Client: The target is mitochondrial 39S ribosomal protein L33 from Platyhelminthes.

Target sequence: MSSPASSRGLVKIVLVLMESLSGSGHCIHGFRCKTQTTPKEVIAFDPLIQQNVIYREKKKIKTLHKTH

Starting minibinder: LRIYYRLYVDDPDNPDAYLLGRELSFDPDTGTHRILIVDPNEENPVPIVPAMLKSDMERLQAQGLLRRTPPVRPYFGDNQ

Consultant: The structures and binding effects are all computed, and would take experiments to confirm.

Client: What does tyrosine in place of the binder's Ala51 do?

Consultant: Ala51, on strand 4, shares a backbone hydrogen bond with target His29. Predicted affinity is essentially unchanged. Tyrosine keeps that bond and adds contact with target Ile28 and Ala44, to no evident benefit. The starting design remains the incumbent, the best so far.

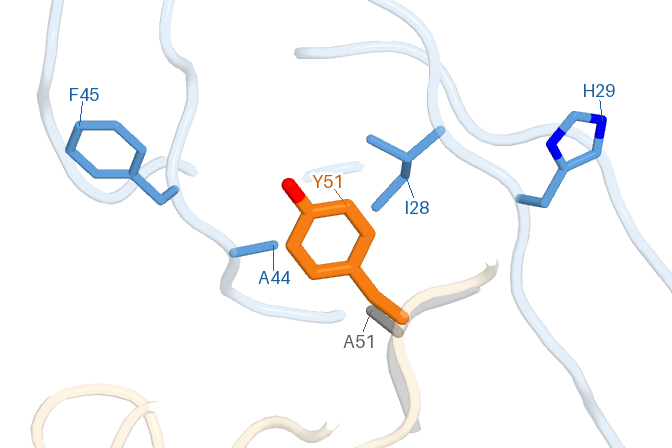
Tyrosine (orange) in place of Ala51 (gray), with target Ile28, His29, Ala44 and Phe45 in blue. The close-ups each come from a single predicted structure, whose polar contacts are dashed; a bond that most other predictions lack is treated as absent in the text.

Client: And valine in place of Leu53, on the same strand?

Consultant: Leu53 rests against target Val42. The mutant scores far below the incumbent and cannot be placed reliably on the target. Valine may be too short to preserve that hydrophobic contact.

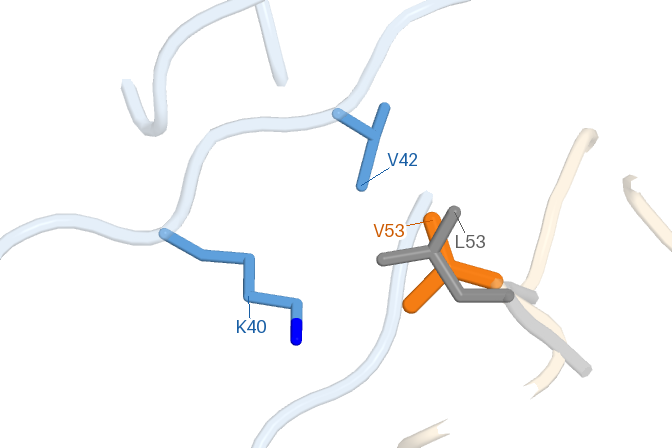
Valine in place of Leu53, overlaid on the earlier design's pose, with target Lys40 and Val42.

Client: What about alanine in place of Pro50?

Consultant: Pro50, also on strand 4, lies against target His29 and Gly30. Predicted affinity increases, and this mutant becomes the incumbent. Alanine contacts target His29 and Phe31. Proline restricts the backbone and lacks an amide hydrogen, so removing it probably helps this strand pair with the target's.

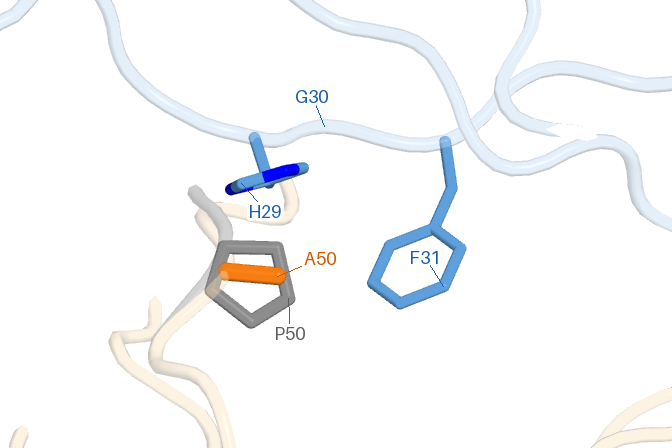
Alanine in place of Pro50, with target His29, Gly30 and Phe31.

Client: How does arginine in place of Glu42 fare?

Consultant: This loop glutamate touches target His65. The mutant scores level with the incumbent. Arginine only grazes target Thr63 and Lys66, suggesting that charge matters little here.

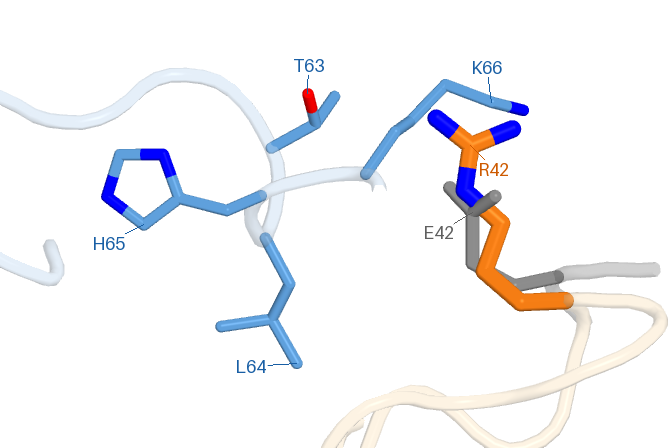
Arginine in place of Glu42, with target Thr63, Leu64, His65 and Lys66.

Client: Isoleucine in place of Val49?

Consultant: Val49, on strand 4, hardly reaches target His29. Predicted affinity holds steady. Isoleucine makes the same marginal contact, so its extra carbon probably finds nothing to fill.

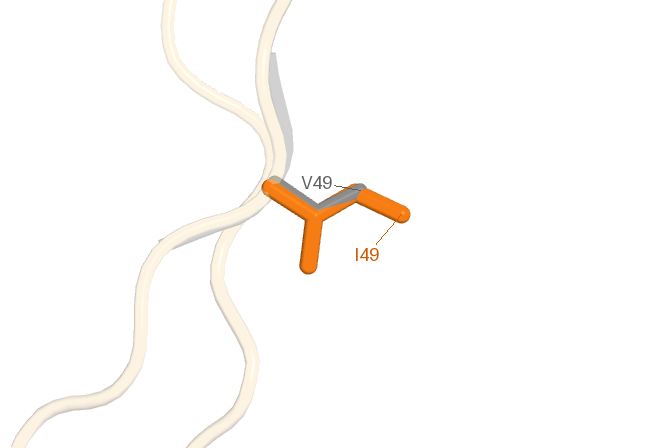
Isoleucine in place of Val49, with no target residue near enough to draw.

Client: What happens with threonine in place of Ile48?

Consultant: In the incumbent, this strand 4 residue meets target Leu15, His29 and Leu64. There is no clear predicted gain or loss. Threonine gives up Leu15, while binder Val49 gains a backbone hydrogen bond with target His29 and binder Asp10 reaches target Lys12. These changes may offset each other.

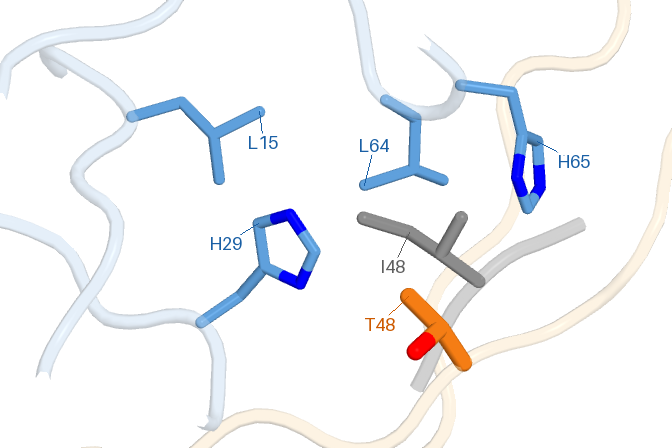
Threonine in place of Ile48, with target Leu15, His29, Leu64 and His65.

Client: And valine in place of Ile37?

Consultant: From strand 3, Ile37 touches target Phe31 and Leu64. The two designs score alike. Valine retains only Phe31, so the Leu64 contact seems dispensable.

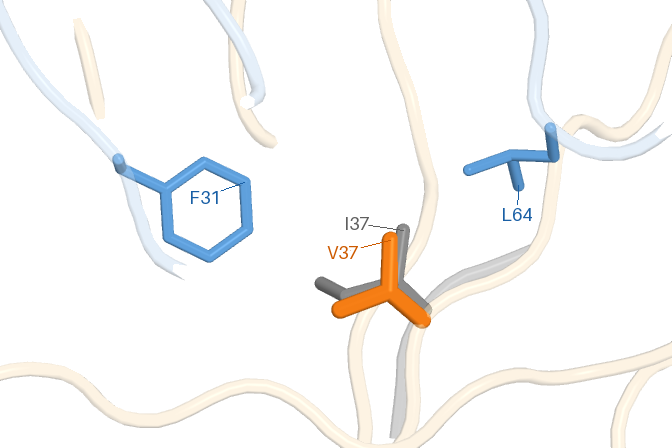
Valine in place of Ile37, with target Phe31 and Leu64.

Client: What about threonine in place of Ala50?

Consultant: Ala50 sits against target His29 and Phe31. The substitution brings a predicted loss. Threonine touches the same residues, so the contacts alone do not explain it. Its branched, polar side chain may fit less comfortably.

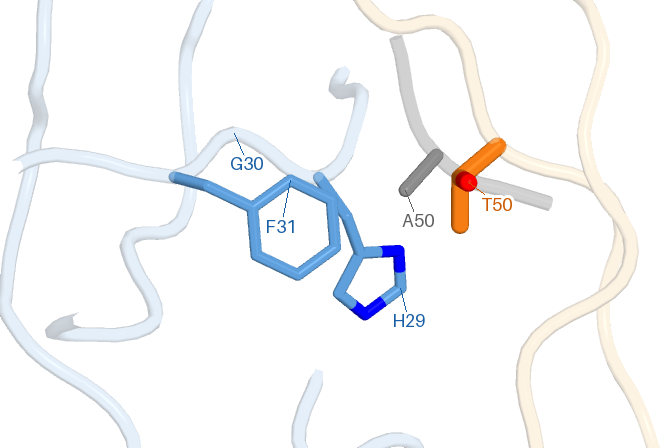
Threonine in place of Ala50, with target His29, Gly30 and Phe31.

Client: And glutamine in place of Ala50, at that same His29 and Phe31 patch of the target?

Consultant: Predicted affinity is far lower, and no dependable bound arrangement emerges. A long polar side chain may be hard to bury there without hydrogen-bond partners.

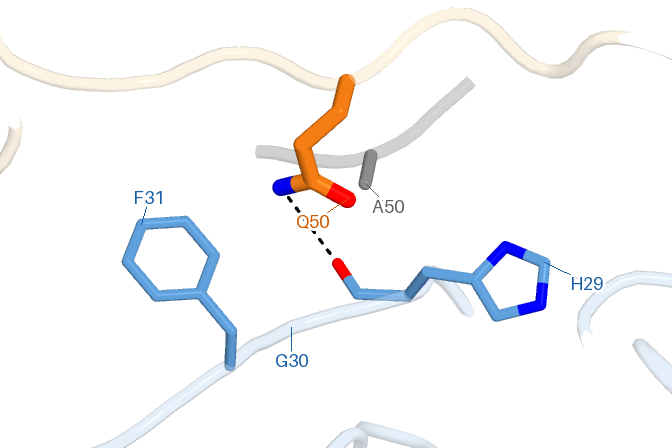
Glutamine in place of Ala50, with target His29, Gly30 and Phe31.

Client: What does methionine in place of Val46 do?

Consultant: This loop valine just brushes target Leu64. Predicted affinity stays about the same. Methionine skims target His65, and binder Asp10 picks up target Lys12. The side chain is probably too peripheral to matter much.

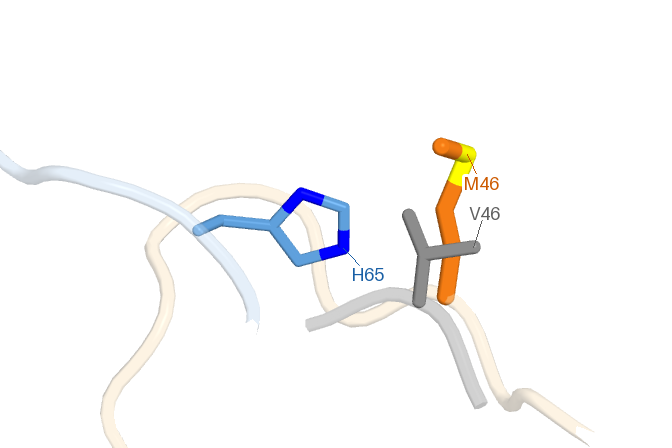
Methionine in place of Val46, with target His65.

Client: Leucine in place of Ile48?

Consultant: Ile48 still contacts target Leu15, His29 and Leu64. The mutant roughly ties with the incumbent. Like threonine, leucine keeps His29 and Leu64 but loses Leu15, which suggests a tolerant position.

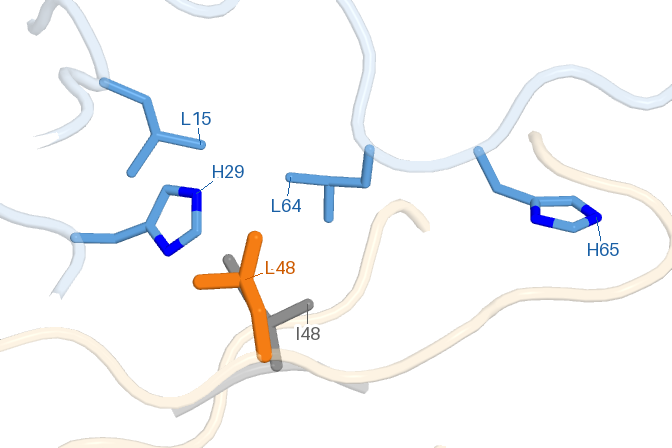
Leucine in place of Ile48, with target Leu15, His29, Leu64 and His65.

Client: How about phenylalanine in place of Ala50?

Consultant: The alanine's partners are target His29 and Phe31. This mutant is inferior by the score. The ring meets target Leu15, His29, Gly30 and Leu64. Target Phe31 trades binder Leu7 and Ile37 for Asp56 and Leu60, and binder Asp10 gains target Lys12. Binder Tyr8 loses its backbone hydrogen bond to target Ile13, so the bulk probably shifts the interface. Size cannot be everything, though, since the smaller glutamine fares worse.

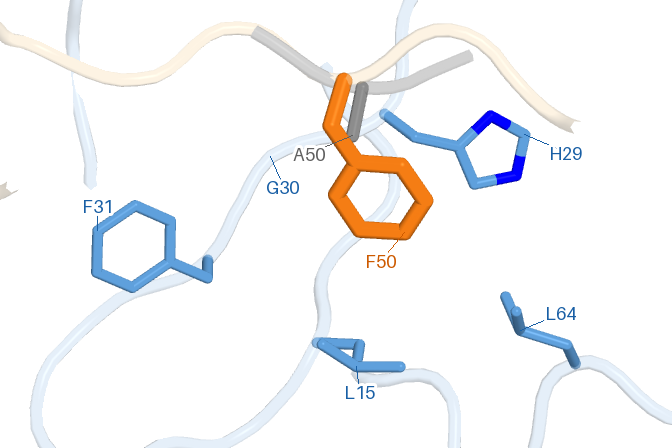
Phenylalanine in place of Ala50, with target Leu15, His29, Gly30, Phe31 and Leu64.

Client: And alanine in place of Asp10?

Consultant: This loop aspartate lies against target Lys34, forms a salt bridge with it, and shares a backbone hydrogen bond with target Ile13. Predicted affinity decreases sharply, leaving the binder's placement uncertain. Alanine could still offer the backbone bond, so the missing carboxylate is the likely cause.

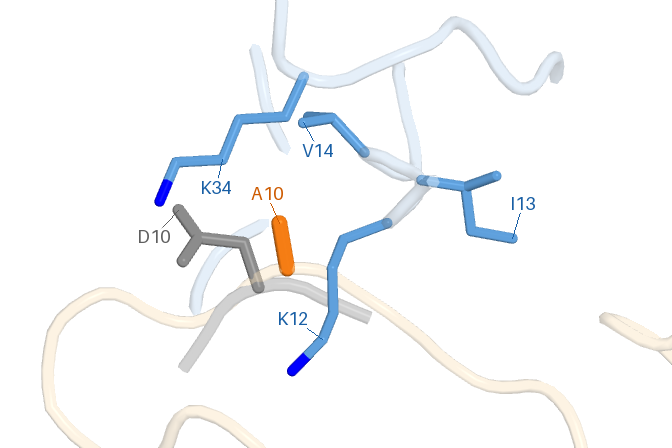
Alanine in place of Asp10, with target Lys12, Ile13, Val14 and Lys34.

Client: What about phenylalanine in place of Leu60?

Consultant: Leu60, on helix 1, touches target Ile13. The predicted gain is large, and this mutant, which keeps Ala50, becomes the incumbent. Phenylalanine holds Ile13 and extends to target Phe31, Arg32 and Cys33, probably covering surface that leucine cannot reach. Binder Ile37 also gains target Leu15, and binder Glu42 hydrogen-bonds to the backbone of target His65.

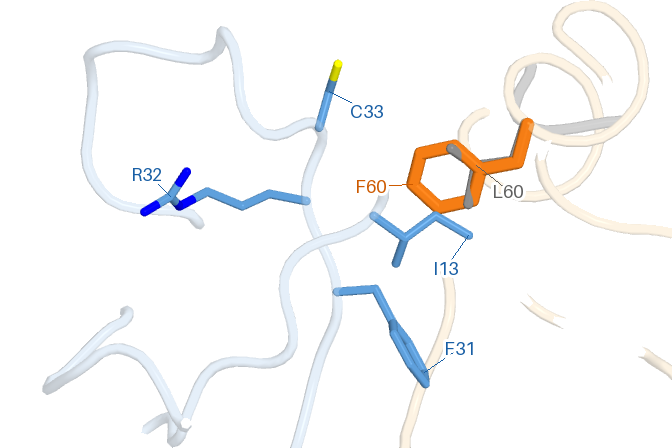
Phenylalanine in place of Leu60, with target Ile13, Phe31, Arg32 and Cys33.

Client: Alanine in place of Leu65?

Consultant: This loop leucine leans on target Val11, Lys12 and Ile13. Predicted affinity hardly moves, so the incumbent stays. Alanine keeps Val11 and Ile13, which may suffice, even though binder Glu42 loses its new hydrogen bond and binder Phe60 loses target Phe31.

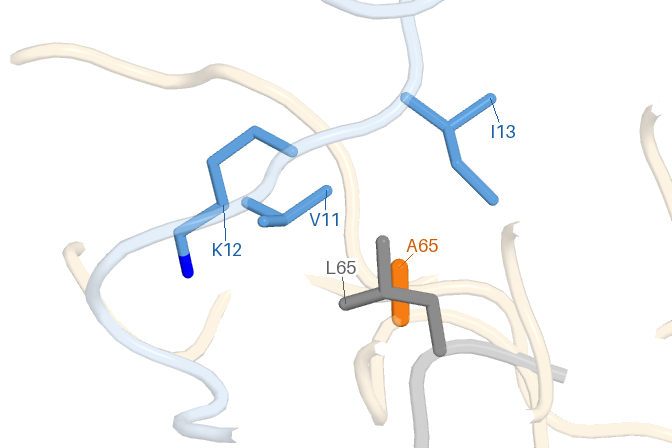
Alanine in place of Leu65, with target Val11, Lys12 and Ile13.

Client: What does tyrosine in place of Ala51 do in this incumbent?

Consultant: Ala51 still has its backbone hydrogen bond with target His29. The mutant scores above the incumbent and replaces it. Tyrosine preserves the bond and adds target Ile28 and Ala44, while binder Asp39 loses target Leu64. The ring's contacts match those of the earlier, neutral mutant, so they do not explain the difference. Binder Ala50, Phe60 or both may seat the strand so that the extra packing pays off.

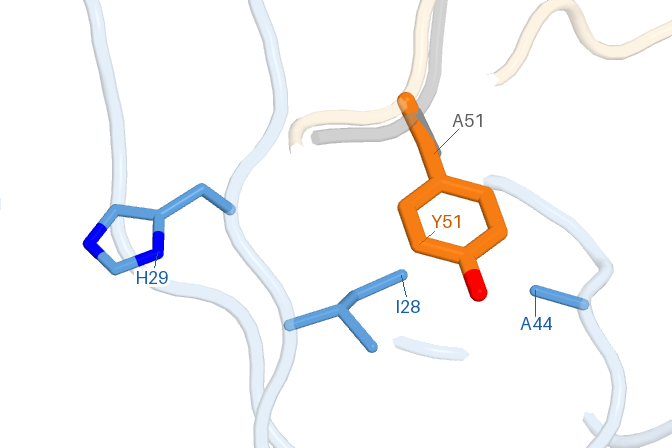
Tyrosine in place of Ala51, with target Ile28, His29 and Ala44.

Client: Which design is best overall?

Consultant: The one combining Ala50, Tyr51 and Phe60. Its predicted affinity is far higher than the starting design's, and its interface is modelled with confidence.

Its sequence: LRIYYRLYVDDPDNPDAYLLGRELSFDPDTGTHRILIVDPNEENPVPIVAYMLKSDMERFQAQGLLRRTPPVRPYFGDNQ

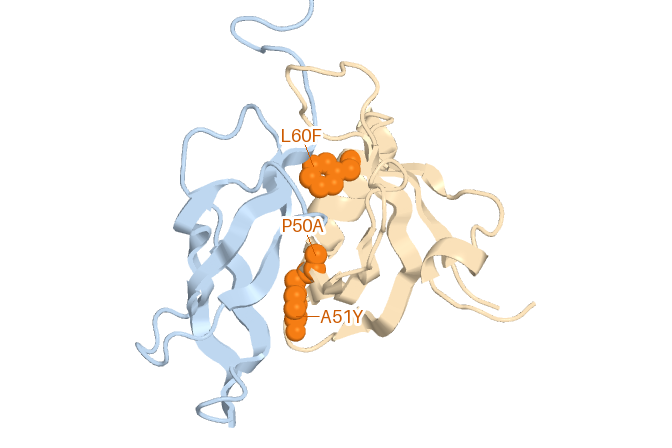
The whole complex, with the target pale blue, the binder pale orange, and binder Ala50, Tyr51 and Phe60 as orange spheres.

Client: So what does this target want from a binder?

Consultant: The predictions favor backbone pairing at two target strands, with binder Tyr8 and Asp10 bonded to target Ile13, and binder position 51 to target His29. Around that frame, they favor aspartate at binder position 10 for target Lys34, leucine at 53 for target Val42, and a small alanine at 50. Phenylalanine at 60 spans target Ile13 and Phe31 through Cys33. With those present, tyrosine at 51 helps beside target Ile28 and Ala44.

Binder positions 37, 42, 46, 48, 49 and 65 tolerate the substitutions tried, without predicted gain. The choices to avoid are proline, polar or bulky side chains at 50, shortening Leu53 to valine, and removing the acidic side chain of Asp10.